The site on the mRNA interferase RelE/StbE from Pasteurellaceae poses a problem of mixed chemistry. Its largely helical surface sets hydrophobic side chains among both acidic and basic ones, so an antibody Fv has to cover the greasy patches while finding partners for the charges it buries.

Target sequence: MTYSLVLSSTFTKMFKRIDIRQGERILAFLLDNIDGCEDPRAHGKQLKGELRDKWSYRIGDYRVLASIDDGVVTVTATEVDHRKQVYKRR

Starting Fv: VH: EVQLVESGGGLVQPGGSLRLSCAASGFTVLRASMHWVRQAPGKGLEWVGLIILLLGVTIYDPKFQDRATISADNSKNTAYLQMNSLRAEDTAVYYCARLTSTGTLYWGQGTLVTVSS VL: DIQMTQSPSSLSASVGDRVTITCRASRDISNDLNWYQQKPGKAPKVLIYYANYLAEGVPSRFSGSGSGTDYTLTISSLQPEDFATYYCLQMDSLLSTFGQGTKVEIK

Predicted complex (target, then binder):
């Protein structure tokens, strides 16, 4: 059982504002570790509070937020932003 | 099982053009940073450029800017290098490569282009 | 545009020798430097990334060091399979550039 990676429109909009060199490395992380993986939770941390249905992956100074849906075996990357921007309540 | 297979090399006359293909498997070209590097016989490695199809970005070493076009077709999971106005000094093995999560290049085996009369 | 000056261009060594190869960047590249090994007729293979991290599967006799503009690849005890050409690559700039290469030959 392997998970497919999906990138949301929100992720894509945020991603286009990221430095190109850093964006290359974020994409490489997602391709190497998340797309086609057997355990998407092994690479990240579950968020707390109102965001507890989300997972966070760290790549250098950046983080990627994602939803994991075991029913359709999909990881949806929903947001990407610089790590110094502290996790925000939504 | 990541694989990169370059093709389209061969003998080309001076002034001609070529289009090299880099067929990828084990990942999607749409979401990758794909690089081209060449090496003339007995010479060092030379970076040509990159494409990130998801961002619509191509970057070239200025040496090649006027003669090279890097493109990709996600429906075929393939990246391309088009070179025009070829000269003898363009004789080289051309490699494609994918950027990895450690910031290193993962290379194909290369395709030889010979520019000779 | 970052120029990478690699030295020496070639060297002769015997099995068991300690070998050092250097790359100098025209400006500070913040350790964003990789080392590659290439054997004749084959594609390059990564040895070291981010100046001093050993790539997976690479023998511990290989090591990288340096910072700023000056970087070194060391082979502590040269083995027969290490006779090859070695290249540095900086990726601090989007215009990535290779050093000229160092050919390590049997003495």
């Amino acid at each position: 059982m392997t998970y497919s990676l999906v990138l949301s429109s929100t992720f894509t909009k945020m991603f286009k504002r990221i430095d190109i060199r850093q964006g290359e490395r974020i994409l490489a992380f997602l391709l190497d570790n998340i797309d086609g993986c057997e355990d998407p939770r092994a690479h990240g941390k579950q968020l707390k509070g109102e965001l507890r249905d989300k997972w966070s992956y760290r790549i250098g100074d950046y983080r990627v937020l994602a939803s994991i849906d075991d029913g359709v075996v999909t990881v949806t990357a929903t947001e990407v932003d610089h790590r110094k921007q502290v996790y925000k309540r939504r | 099982e990541v694989q990169l297979v370059e093709s389209g090399g061969g003998l080309v006359q001076p002034g001609g053009s070529l289009r090299l293909s880099c067929a990828a498997s084990g990942f999607t070209v749409l979401r990758a940073s794909m690089h081209w590097v060449r090496q003339a016989p007995g010479k060092g490695l030379e970076w040509v450029g990159l494409i990130i199809l998801l961002l619509g970005v191509t970057i070239y070493d200025p040496k090649f800017q006027d003669r090279a076009t890097i493109s990709a077709d996600n429906s075929k999971n393939t990246a391309y290098l088009q070179m025009n106005s070829l000269r003898a000094e363009d004789t080289a093995v051309y490699y494609c490569a994918r950027l990895t999560s450690t910031g290193t290049l993962y290379w194909g085996q290369g395709t030889l282009v010979t520019v000779s009369s | 545009d970052i120029q990478m000056t690699q030295s020496p261009s070639s060297l002769s060594a015997s099995v068991g020798d300690r070998v050092t190869i250097t790359c100098r960047a025209s400006r500070d590249i913040s350790n964003d430097l990789n080392w590659y090994q290439q054997k004749p007729g084959k594609a390059p293979k990564v040895l070291i990334y981010y100046a001093n991290y050993l790539a997976e599967g690479v023998p511990s006799r290989f090591s990288g060091s340096g910072s700023g503009t000056d970087y070194t690849l060391t082979i502590s005890s040269l083995q027969p399979e290490d006779f090859a050409t070695y290249y540095c690559l900086q990726m601090d700039s989007l215009l990535s550039t290779f050093g000229q290469g160092t050919k390590v030959e049997i003495k």

All structures and effects described here came from computational modelling of the complex, and none was measured. Residues are numbered sequentially along each chain, with antibody positions marked heavy or light. Each mutant was made from, and compared with, the best design so far, called the incumbent.

In the starting model, heavy CDR-H2 lay against target Phe15, Ile20 and Leu27, while CDR-H1 and CDR-H3 met target Glu24, Leu31, Asp32 and Asp35. The light chain faced target Ile20, Arg21 and Arg25.

## Mutant 1

Light Asp92→Tyr scored about level with the incumbent. Neither residue made a steady contact with the target from this CDR-L3 position. Trading a carboxylate for an aromatic ring probably mattered little because neither had a partner, and the starting design was kept.

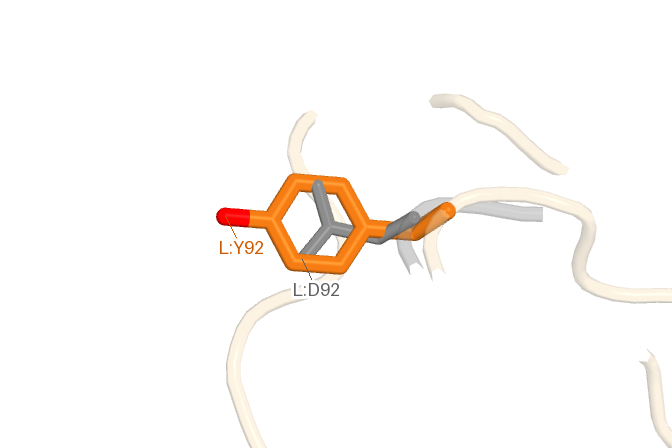
Light Asp92→Tyr, with the old side chain gray and the new one orange; target residues, blue in these close-ups, are too distant to be drawn here. Throughout, dashed lines are the polar contacts of just the one model drawn; the text goes by what most predictions agree on, which may be fewer bonds.

## Mutant 2

Heavy Ser101→Val / light Ser93→Thr was predicted to bind worse and was dropped. In CDR-H3, heavy Ser101 had packed against target Ala28 and Asp32, hydrogen bonding to the latter through both side chain and backbone. Valine kept the packing and the backbone bond and reached target Phe29, but lost the hydroxyl's bond. Light Thr93 preserved serine's backbone bond to target Arg21. A branched hydrophobic group may sit poorly beside the target's aspartate, although the two mutations were not tested separately.

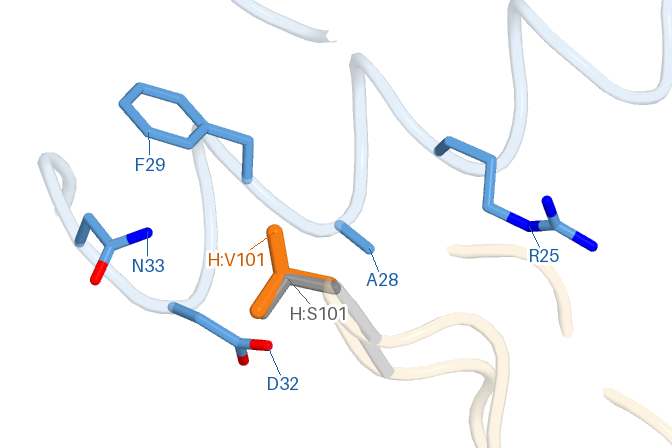
Heavy Ser101→Val beside target Arg25, Ala28, Phe29, Asp32 and Asn33.

## Mutant 3

Heavy Leu99→Arg was strongly disfavored by the calculation. This CDR-H3 leucine had packed against target Glu24, and arginine added a salt bridge to the same residue. Elsewhere, light Asp92 paired with target Arg21 and heavy Leu55 touched target Ile20, but light Met91 and Ser93 lost their hold on target Arg21. The long, charged side chain seems to have disturbed the neighboring light-chain contacts at a cost that the new ion pairs could not repay.

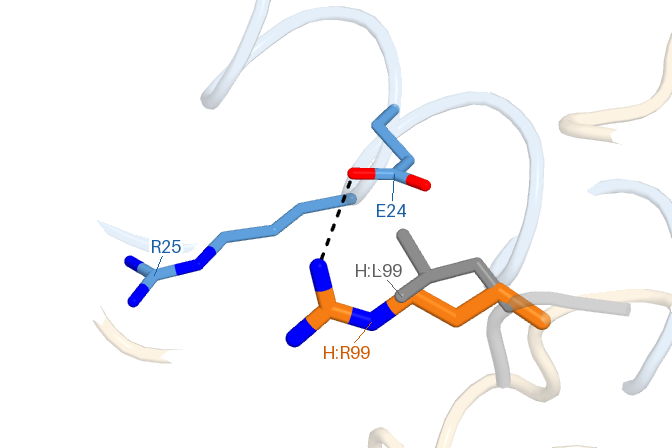
Heavy Leu99→Arg with target Glu24 and Arg25.

## Mutant 4

Light Leu94→Phe gave a poorer predicted binder. From CDR-L3, the leucine had rested on target Ile20 and Arg21. Phenylalanine retained the backbone hydrogen bond to that arginine but packed on neither residue. Hydrophobicity alone was apparently insufficient, and the flat, rigid ring may have been unable to follow a surface that suited leucine.

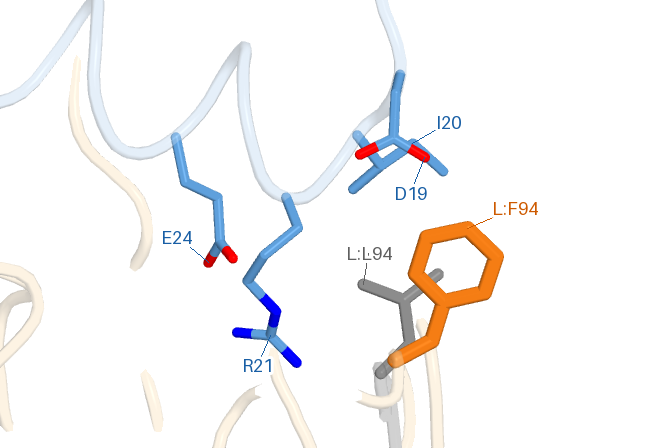
Light Leu94→Phe near target Asp19, Ile20, Arg21 and Glu24.

## Mutant 5

Heavy Leu55→Pro scored below the incumbent. Like leucine, proline packed against target Phe15 and Lys16 from CDR-H2, so the differences lay farther away. Heavy Leu54 left target Leu27, heavy Ser101 lost its backbone bond to target Asp32, and heavy Arg31 lost its salt bridge to target Asp35 while gaining contact with target Leu7. Proline's constrained backbone may have altered the loop and shifted the seating of the whole heavy chain.

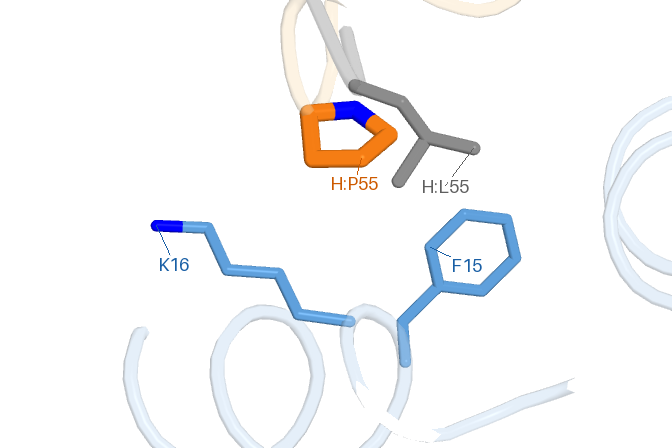
Heavy Leu55→Pro against target Phe15 and Lys16.

## Mutant 6

Light Asp32→Glu was predicted to be tolerated, with no real gain. The CDR-L1 aspartate formed a salt bridge with target Arg25, and glutamate did the same. Two flexible partners could presumably absorb the extra methylene group. The incumbent kept its aspartate.

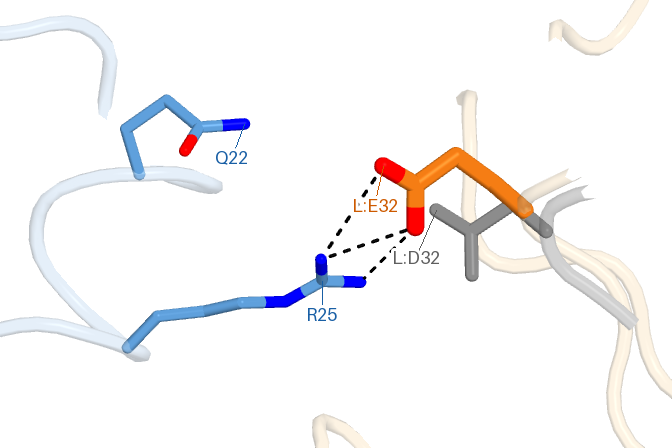
Light Asp32→Glu with target Gln22 and Arg25.

## Mutant 7

The calculation barely distinguished light Tyr50→Arg / light Ser93→Thr from the incumbent, and neither mutation was retained. The CDR-L2 tyrosine had no steady target contact, whereas arginine brought a positive charge close to target Arg25 without an evident net penalty. Light Thr93 again kept the backbone bond to target Arg21. Its presence in this neutral pair hinted that heavy Val101 was the liability in mutant 2, without proving it.

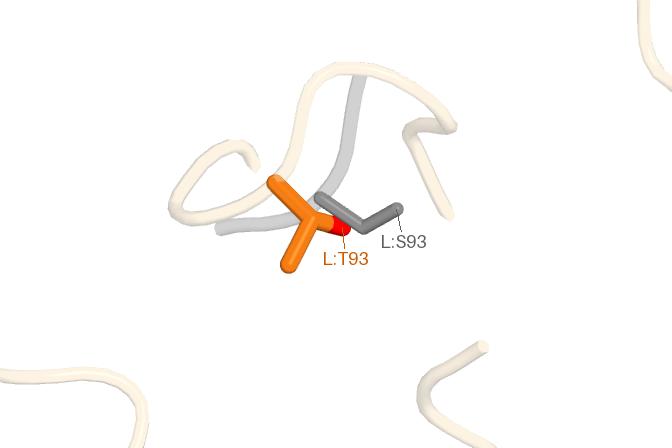
Light Ser93→Thr, with no target residue near enough to be drawn.

## Mutant 8

Light Leu95→Pro was predicted to bind better and became the incumbent. Neither residue made steady contact with the target, and neighboring light Leu94 even lost its backbone bond to target Arg21, so the contacts did not explain the gain. Proline is common at this point in kappa CDR-L3 loops, and it may have helped hold the loop in a suitable shape.

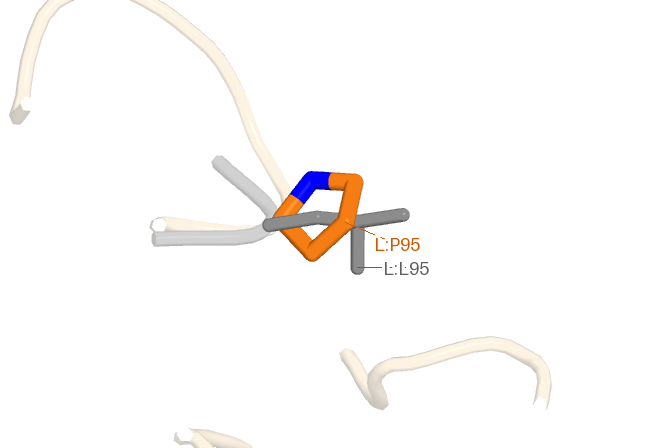
Light Leu95→Pro, with no target residue within drawing range.

## Mutant 9

Light Leu94→Glu was predicted to be severely damaging. Leucine had still been packing on target Ile20 and Arg21, but with glutamate the complex could not be modelled reliably, leaving no new contacts to interpret. An acid might seem a natural partner for the arginine, yet it would also put a charge against the isoleucine. Together with the phenylalanine result, this suggested a need for an aliphatic side chain of the right shape.

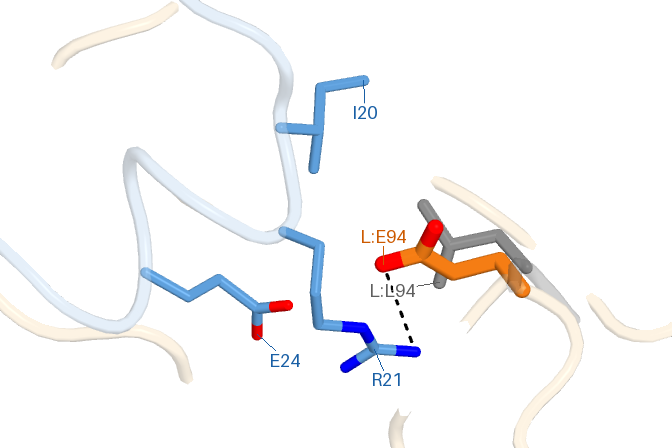
Light Leu94→Glu near target Ile20, Arg21 and Glu24.

## Mutant 10

Light Ser93→Arg left predicted binding essentially unchanged and was not adopted. Both residues hydrogen bonded to target Arg21 through their own backbone, as threonine had. Since that interaction uses main-chain atoms, the side chain appeared free to vary, even to a large one with the same charge as its target neighbor.

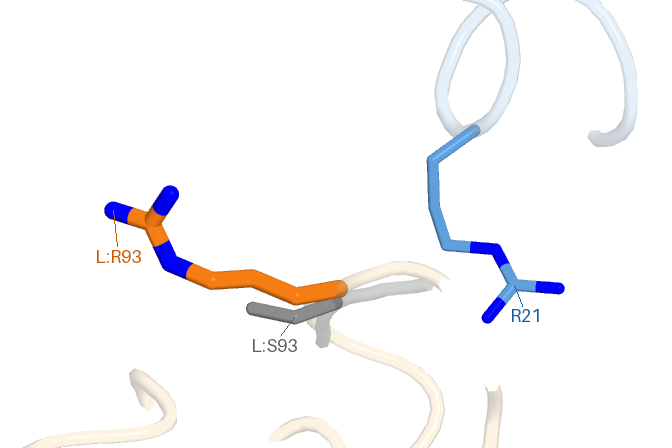
Light Ser93→Arg beside target Arg21.

## Mutant 11

Heavy Arg31→Lys / heavy Ser101→Ala scored above the incumbent, and both mutations were carried forward with light Pro95. In CDR-H1, heavy Arg31 had bonded to the backbone of target Leu5 and packed on target Leu31, but in the incumbent it no longer formed the salt bridge to target Asp35. Lysine kept the first two contacts and restored the bridge, while heavy Phe27 regained contact with target Leu31.

Heavy Ala101 gave up the side-chain bond to target Asp32 and the contact with target Ala28, retaining its backbone bond and packing on the aspartate. Neither mutation could be credited alone. The serine hydroxyl was evidently dispensable in this pair, however, so any penalty from valine in mutant 2 more plausibly reflected its bulk or branching.

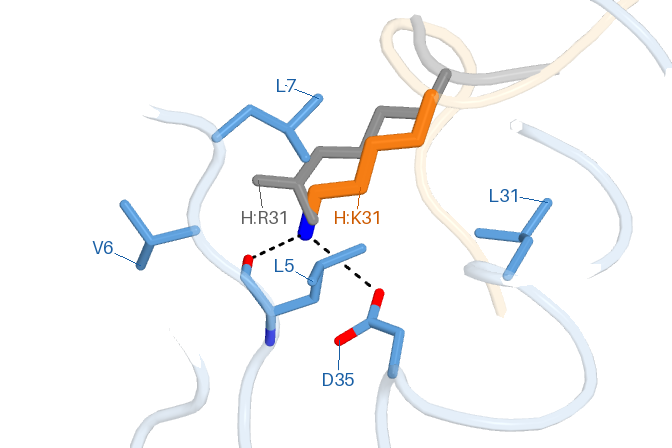
Heavy Arg31→Lys among target Leu5, Val6, Leu7, Leu31 and Asp35.

## Mutant 12

Heavy Ser33→Asp was a far poorer predicted binder. This CDR-H1 serine had packed against target Glu24 and hydrogen bonded to it. Aspartate stayed close but replaced that bond with a meeting of two negative charges. Heavy Lys31 also came away from target Leu31, and heavy Leu54 from target Phe15 and Leu27. Repulsion near the center of the interface probably loosened the surrounding packing.

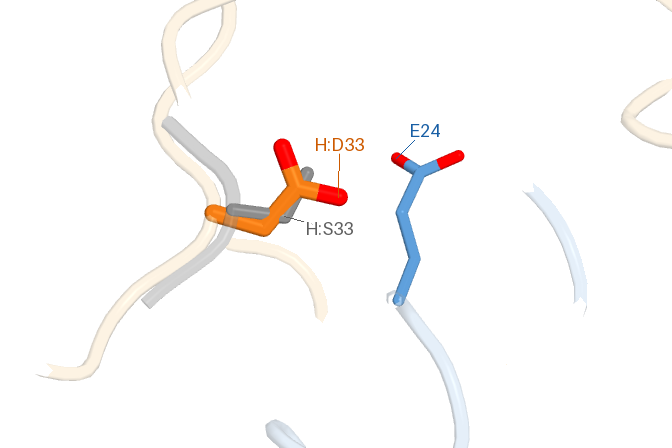
Heavy Ser33→Asp next to target Glu24.

## Mutant 13

Heavy Ser33→Tyr was neither favored nor disfavored by the calculation, so serine stayed. In place of serine's bond to the target Glu24 side chain, tyrosine bonded to the backbone of target Ile20 and Glu24 and packed across both, along with target Gly23 and Leu27. Light Met91 gained packing on target Arg21, but heavy Leu54 and Val57 lost theirs on target Leu27 and Ile20, respectively. The ring seems largely to have taken over surface its neighbors already covered. Its acceptance also pointed to charge as aspartate's main problem.

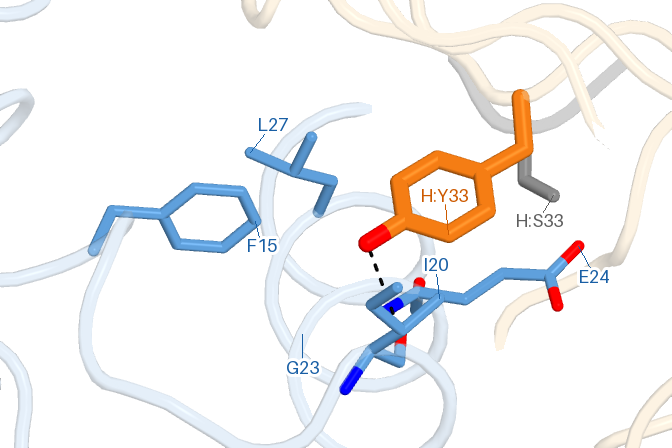
Heavy Ser33→Tyr with target Phe15, Ile20, Gly23, Glu24 and Leu27.

## Mutant 14

Light Asp32→Pro scored much the same as the incumbent and was set aside. Proline removed the salt bridge to target Arg25 and made no steady contact in its place. With glutamate also tolerated, this ion pair appeared to contribute little, perhaps because water competed well for both charges.

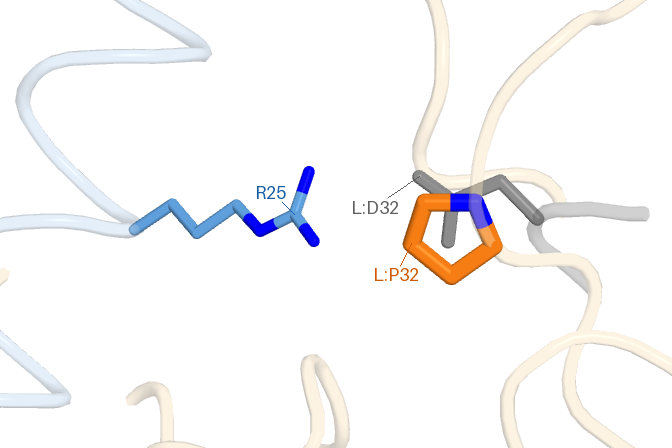
Light Asp32→Pro near target Arg25.

## Mutant 15

Heavy Leu55→Lys was predicted to be advantageous and joined the incumbent. Leucine had packed on target Phe15 and Lys16. Lysine packed on target Phe15 and Ile20 and added hydrogen bonds to the backbone of target Lys16 and Ile18, where a helix ends in a short loop. Heavy Ile52 gained contact with target Phe15, while heavy Leu54 lost target Leu27. Lysine probably suited this spot because its methylene chain could cover hydrophobic surface while its amino group reached exposed carbonyls, something neither leucine nor proline could do.

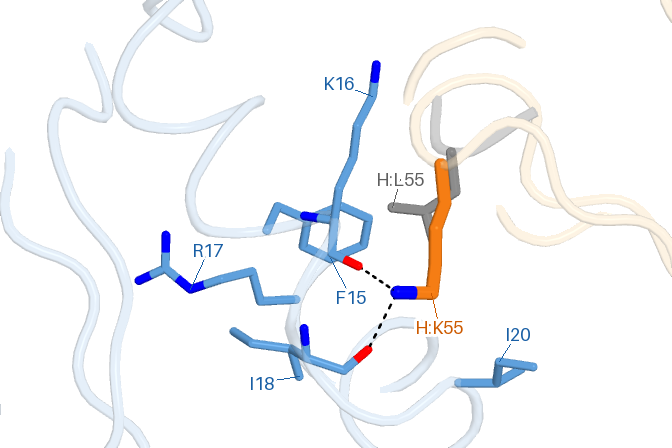
Heavy Leu55→Lys with target Phe15, Lys16, Arg17, Ile18 and Ile20.

## Mutant 16

Heavy Ile52→Arg scored far below the incumbent and was discarded. The CDR-H2 isoleucine had packed against target Phe15 and Glu24, whereas arginine yielded no trustworthy model of the complex. Despite the nearby glutamate, a long charged group may have been hard to accommodate in this partly hydrophobic space, though the uncertain structure left that unconfirmed.

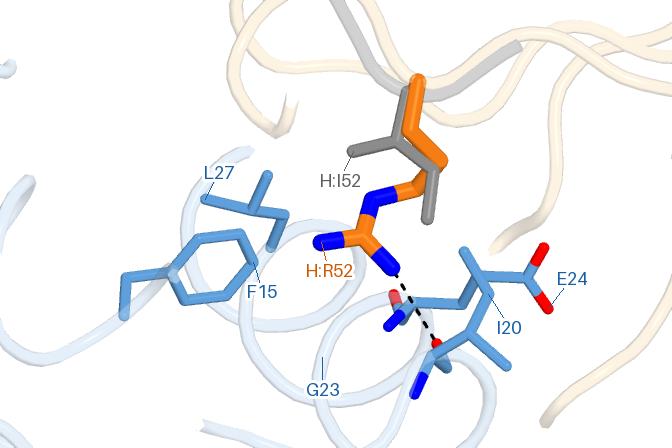
Heavy Ile52→Arg near target Phe15, Ile20, Gly23, Glu24 and Leu27.

## The resulting design

The best design was mutant 15, carrying heavy Arg31→Lys / heavy Leu55→Lys / heavy Ser101→Ala / light Leu95→Pro. It was predicted to bind far better than the starting Fv, and its interface was modelled with confidence.

Final Fv: VH: EVQLVESGGGLVQPGGSLRLSCAASGFTVLKASMHWVRQAPGKGLEWVGLIILLKGVTIYDPKFQDRATISADNSKNTAYLQMNSLRAEDTAVYYCARLTATGTLYWGQGTLVTVSS VL: DIQMTQSPSSLSASVGDRVTITCRASRDISNDLNWYQQKPGKAPKVLIYYANYLAEGVPSRFSGSGSGTDYTLTISSLQPEDFATYYCLQMDSLPSTFGQGTKVEIK

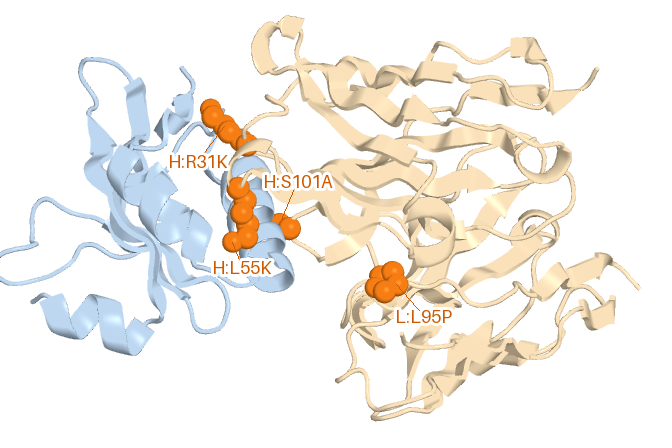
The whole final complex, with the target pale blue, the Fv pale orange and the side chains that differ from the start shown as orange spheres.

## What the target wants

The predictions favored aliphatic residues at the core of the interface: heavy Ile52 on target Phe15 and Glu24, heavy Leu99 on target Glu24 and Ala28, and light Leu94 on target Ile20 and Arg21. Beside target Glu24, heavy position 33 suited a neutral hydrogen-bond donor, either serine or tyrosine. Heavy His35 bonded to that glutamate and heavy Arg98 paired with target Asp32, but neither was varied.

Toward the edges, the calculation favored lysine at heavy 55 against the target's helix end, and lysine at heavy 31 together with a small alanine at heavy 101. It also preferred proline at light 95, outside the contact surface. Light positions 32, 92 and 93 accepted quite different side chains.

The predictions argued against an acid at heavy 33, proline at heavy 55, phenylalanine at light 94 and, less certainly, valine at heavy 101. Above all, they disfavored replacing the core aliphatic residues with charged ones, even where an opposite charge on the target lay within reach.